# Side-chain changes in a minibinder against a SIR2-like protein

The target is a bacterial SIR2-like domain-containing protein.

Target sequence: MGEIIQFKKKRIPKGLIISGLGGVSNENGPVAKDLTHSDLMFYGLYWDNIVITQIPMFHFTNNVIEEFRSNGVIEFYTNAPPPQIHSSEMQRLALESLLACQSIRKQTTDSDWIIYNNVADGFNSIESDDLIEQHTIRIEIAKCLPYPSTYVPIDTLRKFREDYIDELDRLHLAKYRLFDKISSYENLERRDLAKSYELDEFQRAIRDYEFAFSSKFSYYSMKSLISDIKSNKFQLLEASLAAGDLLVSGLSLSGTYNLGKTFFNIFGSKQKIHEARKNSPEFQFIGSAINKGIILQKFDHSL

Starting minibinder sequence: GRRREFNLGDWIFTVDLDNPGRVRARRADDDDDDDDDDDDGVDVRYDPDSNSVVFKLPSGLIIRMFLPRR

Folding the sequences together gives this model.
């Protein structure tokens, strides 16, 4: 075995850490996080490992979570309990569990772990603002992705991920490149403007890719839609982009432009589906999920 | 006694540390459509295997509260 001349590059598994307790408090105390069936399917489709952090003394779950746990898709993490626990401490303990879990997982695994920032009120008061901002950006990018159907069995979801893991890794790379582009802005105000623009463009690109699987969508409709977007939003976004481009490496601008160009050339028929997959390899996982009935096709009949 | 209340969203949980099997859950607001004593909208059950109390909320949320050991 020591004579392996060439090592294949190991994929980096993607992990998601989610609090079982919400970060928002009402007048009566902290509010439990409602992890819906739809959310759990979404997490199970796009992440390799999912950890739900709990607080000492309390586990927050549901029947879907327990099914995911029994299939090895979700696991729980809990810090050791303190001697006494009061309701006023639950939100802080939840934040501590999230950070401890992430720290331990970074030290003990080769995975890339993202904290779902669902405890914003609590997180904004801690010293790790850069870490929380980074995870917030990564989650906002991920939220641009389409949700799978809740009718899909967990075993089918898991097998689909295994079968299309290379396409999923390309999608994750595209997300990372977008994160890196947004994070390259040094000024927070400019970064927030760039984030708003880049997320809007990414979300639009994904919606246009999904519509390539609709028999009713045509090239002329897409061209008209993009022209309307350019005329209505382009002046503000162009000013923000030009300012960001002077501070960002030239490669980032080329990547964003290529995404937009790809969508201008592809929509409609089954032939356009083949061209979309060819021209947008970063979205092939989404296309495969639609073809296999994991993600339901969108038909915009209300227009 | 050694009774503690835990507020979690619209729900209030009462734990008697001297009698851990006497755990209750109730809504913080006045929800009058719960007119049956065994139906305050939360299904409460003791799990002896894990020494925990399980609350099943109407929303489908399940809260498992682990009781302290004596």
């Amino acid at each position: 075995m020591g004579e392996i001349i060439q090592f294949k590059k190991k994929r980096i598994p993607k992990g998601l850490i989610i609090s079982g307790l919400g970060g928002v408090s009402n007048e009566n105390g902290p509010v439990a996080k409602d992890l819906t069936h739809s959310d759990l399917m979404f997490y199970g489709l796009y992440w390799d490992n999912i950890v739900i952090t709990q607080i000492p003394m309390f586990h927050f779950t549901n029947n879907v979570i327990e099914e995911f746990r029994s299939n090895g898709v979700i696991e729980f993490y809990t810090n050791a309990p303190p001697p006494q626990i009061h309701s006023s401490e639950m939100q802080r303990l939840a934040l501590e569990s999230l950070l401890a879990c992430q720290s331990i997982r970074k030290q003990t695994t080769d995975s890339d772990w993202i904290i779902y920032n669902n405890v914003a009120d609590g997180f904004n008061s801690i010293e790790s603002d850069d870490l929380i901002e980074q995870h917030t950006i990564r989650i906002e990018i991920a939220k641009c992705l389409p949700y799978p159907s809740t009718y899909v069995p967990i075993d089918t979801l898991r097998k689909f991920r295994e079968d299309y893991i290379d396409e999923l890794d390309r999608l994750h790379l595209a997300k990372y490149r977008l994160f890196d582009k947004i994070s390259s802005y040094e000024n927070l105000e400019r970064r927030d403007l760039a984030k708003s623009y880049e997320l809007d463009e990414f979300q639009r690109a994904i919606r246009d890719y999904e519509f390539a699987f609709s028999s009713k969508f045509s090239y002329y409709s897409m061209k008209s839609l993009i022209s309307d977007i350019k005329s209505n939003k382009f002046q503000l976004l162009e000013a923000s982009l030009a300012a960001g481009d002077l501070l960002v490496s030239g490669l980032s601008l080329s990547g964003t432009y290529n995404l937009g160009k790809t969508f201008f050339n592809i929509f409609g028929s089954k032939q356009k589906i083949h061209e979309a997959r060819k021209n947008s390899p970063e979205f092939q996982f989404i296309g495969s999920a639609i073809n296999k009935g994991i993600i339901l096709q969108k038909f915009d009949h209300s227009l | 006694g050694r009774r503690r209340e835990f507020n979690l969203g619209d729900w209030i949980f009462t734990v008697d540390l001297d009698n851990p099997g006497r755990v209750r859950a109730r809504r913080a607001d006045d929800d009058d459509d719960d007119d049956d004593d065994d139906d305050d909208g939360v299904d409460v059950r003791y799990d002896p295997d894990s020494n925990s109390v399980v609350f099943k909320l109407p929303s489908g949320l399940i809260i498992r509260m682990f009781l302290p050991r004596r």

All structures and binding outcomes here are predictions from modelled complexes, not measurements.

## Binder strands 1 and 6

The first design puts glutamate in place of binder Asn7, which lies against target Asn28 and makes hydrogen bonds with its backbone and with Ser87. The predicted verdict is reduced binding, so Asn7 stays. Glutamate only grazes target Glu27, Asn28 and Pro30. Losing the hydrogen bonds probably matters, and Glu27 may repel the new charge.

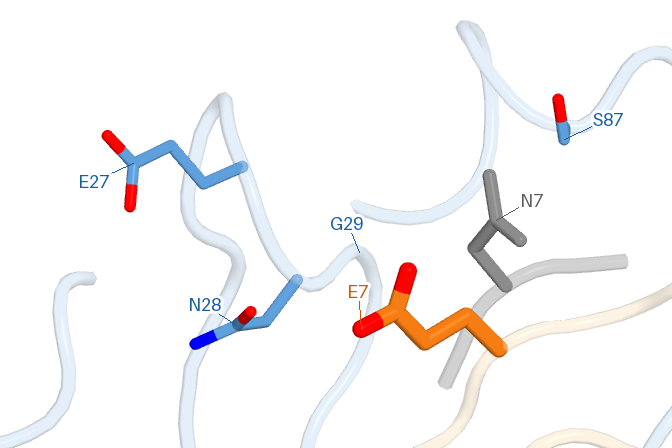
Glutamate (orange) in place of binder Asn7 (gray), with target Glu27, Asn28, Gly29 and Ser87 in blue. These views use one predicted model apiece and draw its polar contacts as dashes; the description keeps to bonds found in a majority of the models.

Next comes methionine in place of binder Ile63, which rests on target Phe60 from strand 6. Introducing it sharply lowers predicted affinity relative to the starting design, and it is dropped. The modelled complex has no reliable arrangement. Isoleucine branches at its β-carbon and favors strands, so flexible methionine may support this segment less well.

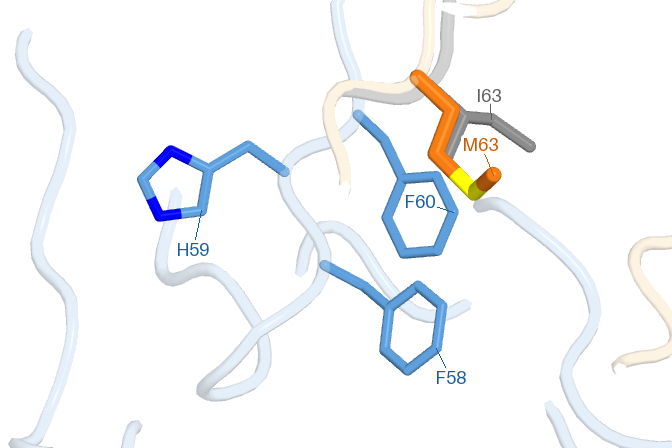
Methionine in place of binder Ile63, with target Phe58, His59 and Phe60.

On strand 1, tyrosine goes in place of binder Phe6, which contacts target Met57, Phe58 and Met90. Compared with the starting design, this is predicted to enhance affinity, and Tyr6 is carried forward. The ring keeps those partners and adds target Ile85. Elsewhere, binder Ile63 reaches target Phe58, while binder Asn7 eases away from target Asn28. Tyrosine plausibly preserves the aromatic fit while offering a hydroxyl to the neighboring target loop.

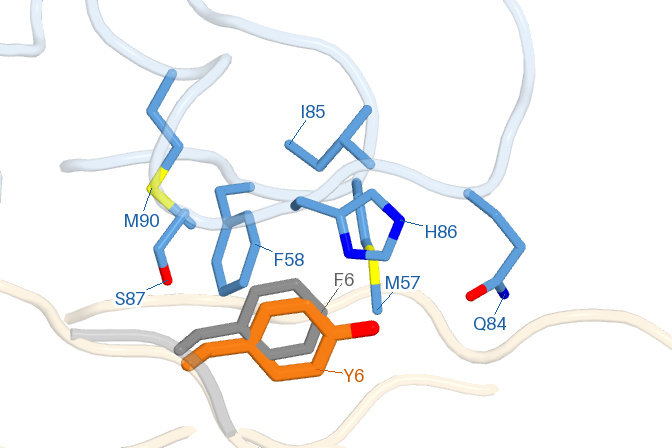
Tyrosine in place of binder Phe6, with target Met57, Phe58, Gln84 to Ser87, and Met90.

Another design has tyrosine in place of binder Phe66, which touches target Met57 and His59 and shares a backbone hydrogen bond with Met57. When it is introduced, the modelled complex is about as tight as that of the best design so far, so Phe66 stays. The backbone bond survives without the ring's packing. Binder Tyr6 gains a hydrogen bond to target Gln84 but loses target Met90, and binder Leu8 loses target Phe60. The backbone bond may matter more than the ring's contacts.

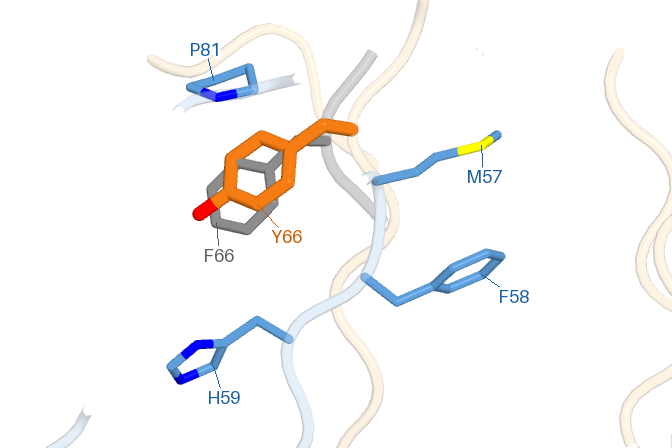
Tyrosine in place of binder Phe66, with target Met57, Phe58, His59 and Pro81.

Consider phenylalanine in place of binder Ile62, which pairs backbones with target Thr61 and lies against Thr61 and Asn62. Relative to the best design so far, predicted affinity is lowered, and Ile62 is kept. Phenylalanine holds on to Thr61 but trades target Asn62 for Asn63, while binder Asn7 settles back against target Asn28. The ring probably fits this spot less well than a compact, branched side chain.

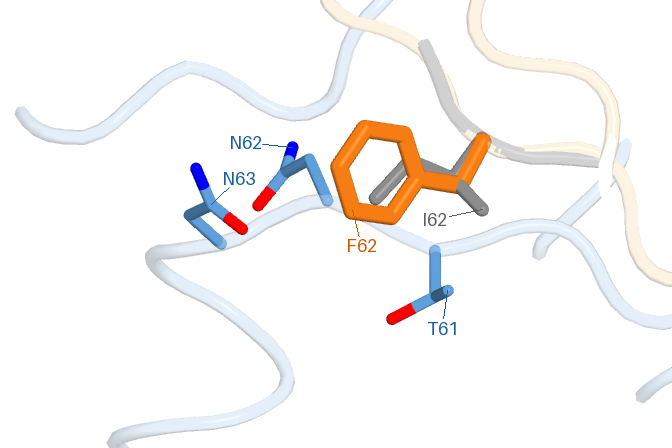
Phenylalanine in place of binder Ile62, with target Thr61, Asn62 and Asn63.

## Around target Gln84 and the Met57 to Phe60 stretch

Valine goes in place of binder Arg4, a strand 1 residue that only brushes target Gln84. The binder bearing it is predicted to perform like the best design so far, and Arg4 remains. Valine makes the same marginal contact, suggesting that the charge contributes little.

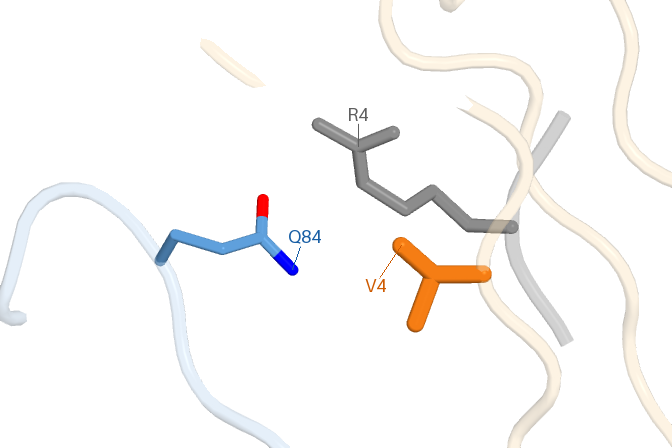
Valine in place of binder Arg4, with target Gln84.

The next change is isoleucine in place of binder Met65, which sits against target Met57 and Phe58. The computed verdict is improved binding, so Ile65 joins Tyr6 in the best design so far. Its partners are the same, but its neighbors shift. Binder Tyr6 gains target Ser87, and binder Leu8 gains contact with target Pro30 and a backbone hydrogen bond with Ala32. Hydrogen bonds from binder Asn7 to target Ser87 and from binder Gly9 to target Pro30 disappear, as does the contact of binder Ile63 with target Phe58. A β-branched residue may steady strand 6 and let the binder seat differently.

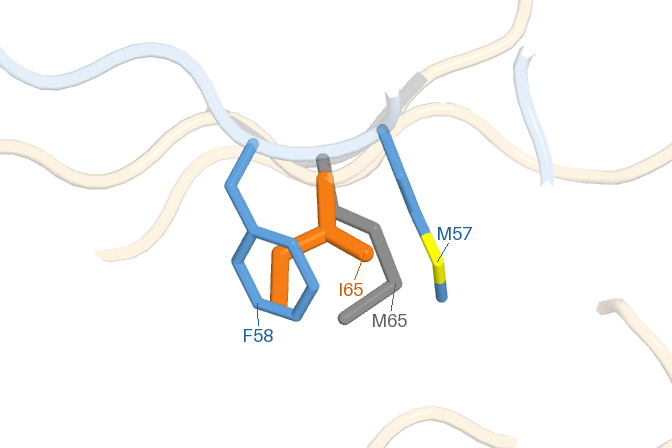
Isoleucine in place of binder Met65, with target Met57 and Phe58.

Leucine now goes in place of binder Ile63, whose partner is target Phe60. Introducing this isomer greatly lowers predicted affinity, so Ile63 stays. Leucine touches target Phe58 as well as Phe60, and binder Gly9 regains its bond to target Pro30. However, binder Leu8 loses Pro30, and binder Tyr6 loses target Ser87 and a hydrogen bond to the Ile85 backbone. Like methionine, leucine lacks β-branching, which suggests that hydrophobicity alone is not enough here.

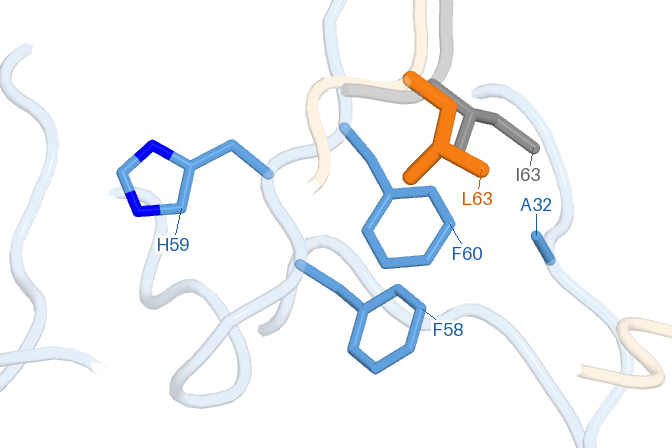
Leucine in place of binder Ile63, with target Ala32, Phe58, His59 and Phe60.

Tyrosine in place of binder Phe66 returns, now alongside Ile65, with the old ring still against target Met57 and His59. Compared with the best design so far, it is predicted to roughly preserve affinity, and it is not adopted. Tyrosine keeps the packing and backbone bond with Met57, loses His59 and adds a backbone hydrogen bond to target Gln84. Either ring appears acceptable.

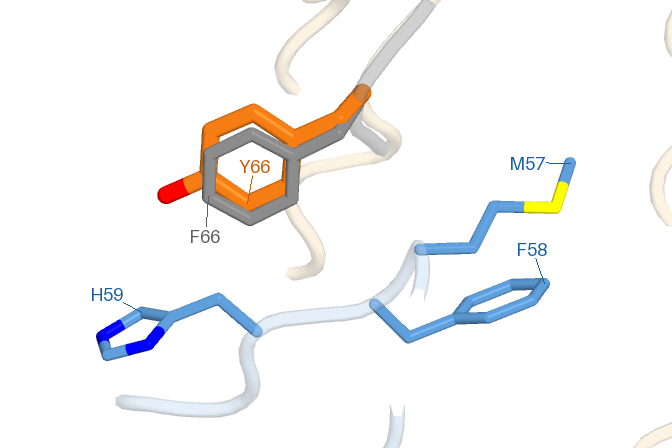
Tyrosine in place of binder Phe66, with target Met57, Phe58 and His59.

## Binder strand 5, strand 1 and the Leu8 loop

On strand 5, tyrosine goes in place of binder Lys56, which scarcely reaches target Asn63. With this change, the complex is predicted to be about as tight as before, and Lys56 is retained. Tyrosine finds no lasting contact with the target, probably because the position is peripheral.

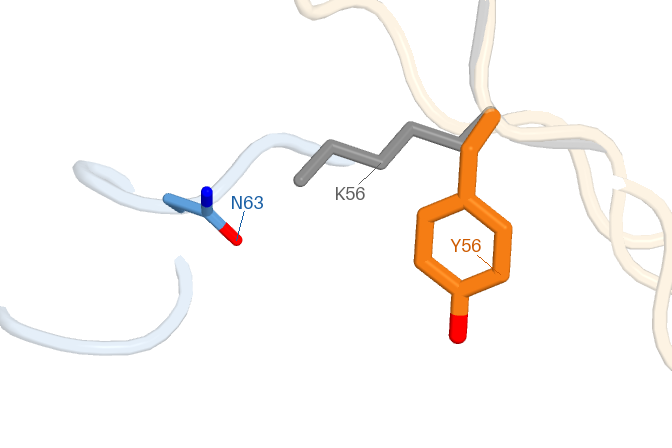
Tyrosine in place of binder Lys56, with target Asn63.

Consider serine in place of binder Leu8, a loop residue nestled among target Pro30, Ala32, Phe58, Phe60 and Met90, with a backbone bond to Ala32. Relative to the best design so far, predicted affinity is greatly lowered, and Leu8 stays. No dependable binding geometry emerges. Small, polar serine presumably leaves this hydrophobic patch unfilled.

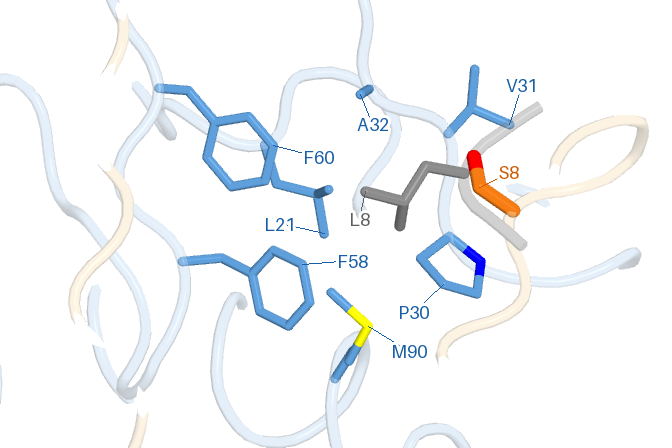
Serine in place of binder Leu8, overlaid on the earlier design's pose, with target residues including Pro30, Ala32, Phe58, Phe60 and Met90.

The following design has lysine in place of binder Tyr6, which contacts target Met57, Phe58, Ile85, Ser87 and Met90 and hydrogen-bonds to the Ile85 backbone. The binder bearing lysine is predicted to fall far short of the best design so far, so Tyr6 stays. Its placement on the target is uncertain. A flexible, charged chain is probably a poor substitute for a ring among these mostly nonpolar residues.

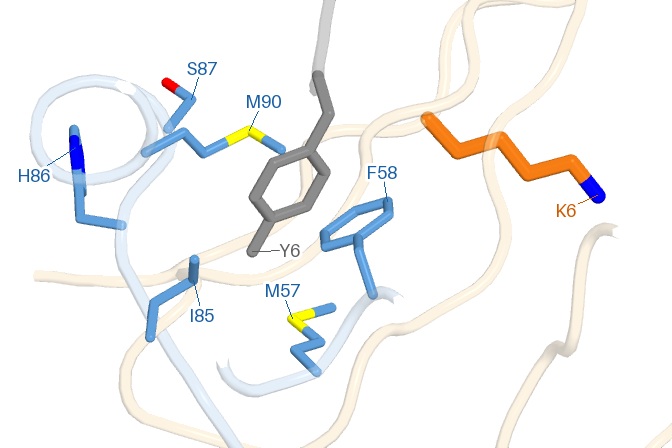
Lysine in place of binder Tyr6, overlaid on the earlier design's pose, with target Met57, Phe58, Ile85 to Ser87, and Met90.

## Binder strand 6 and the rim near target Ile85

Phenylalanine goes in place of binder Ile65, which lies against target Met57 and Phe58. The predicted verdict is much reduced binding, and Ile65 is kept. The ring touches the same residues, but binder Tyr6 loses target Met57, and binder Leu8 loses target Pro30 and its bond to Ala32. The hydrogen bonds that binder Asn7 and Gly9 made in the Met65 design return. The extra bulk may undo the seating that isoleucine allows.

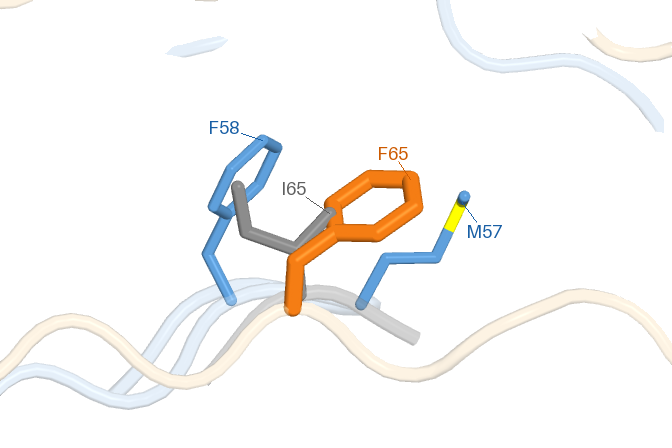
Phenylalanine in place of binder Ile65, with target Met57 and Phe58.

Next is alanine in place of binder Arg4, which now skims target Ile85 and His86. Introducing it keeps predicted affinity about level, and the change is not carried forward. Alanine only grazes target Gln84. As with valine, the side chain seems to matter little.

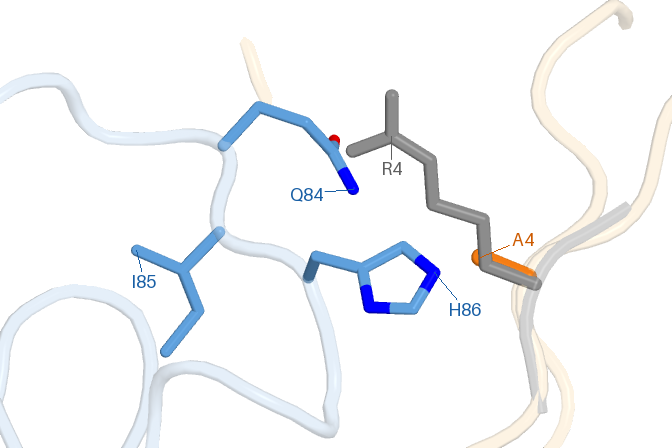
Alanine in place of binder Arg4, with target Gln84, Ile85 and His86.

Serine goes in place of binder Ile62, which still contacts target Thr61 and Asn62. Compared with the best design so far, it is predicted to reduce affinity, so Ile62 stays. Serine keeps the contact and backbone bond with Thr61 but misses Asn62, and binder Leu8 loses target Phe58 and Phe60. Both serine and phenylalanine give up Asn62 and β-branching, either of which could explain the preference for isoleucine.

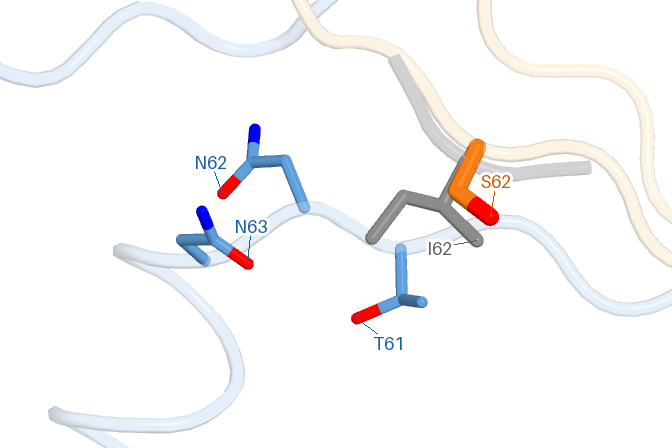
Serine in place of binder Ile62, with target Thr61, Asn62 and Asn63.

## The whole interface

The best design overall has tyrosine in place of Phe6 and isoleucine in place of Met65. It is predicted to bind far better than the starting design, and its interface is modelled with confidence.

Final sequence: GRRREYNLGDWIFTVDLDNPGRVRARRADDDDDDDDDDDDGVDVRYDPDSNSVVFKLPSGLIIRIFLPRR

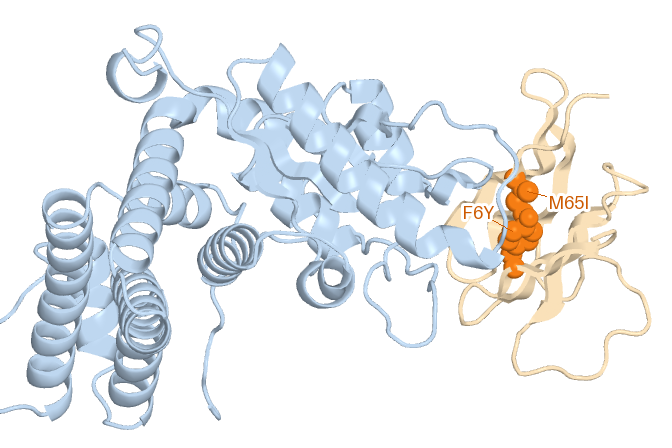
The final complex, with the target pale blue, the binder pale orange, and binder Tyr6 and Ile65 as orange spheres.

The predictions favor a binder strand whose residues 62, 64 and 66 pair backbones with target Thr61, His59 and Met57, respectively. Along it, isoleucine is the best side chain tried at binder positions 62, 63 and 65, while position 66 accepts phenylalanine or tyrosine. Beside this strand, the target's hydrophobic surface around Phe58 and Met90 favors tyrosine at binder position 6 and leucine at 8, with asparagine preferred to glutamate at 7.

The predictions argue against lysine at binder position 6, serine at 8 or 62, phenylalanine at 62 or 65, and even the conservative leucine or methionine at 63. The changes tried at the binder's peripheral positions 4 and 56 make little predicted difference.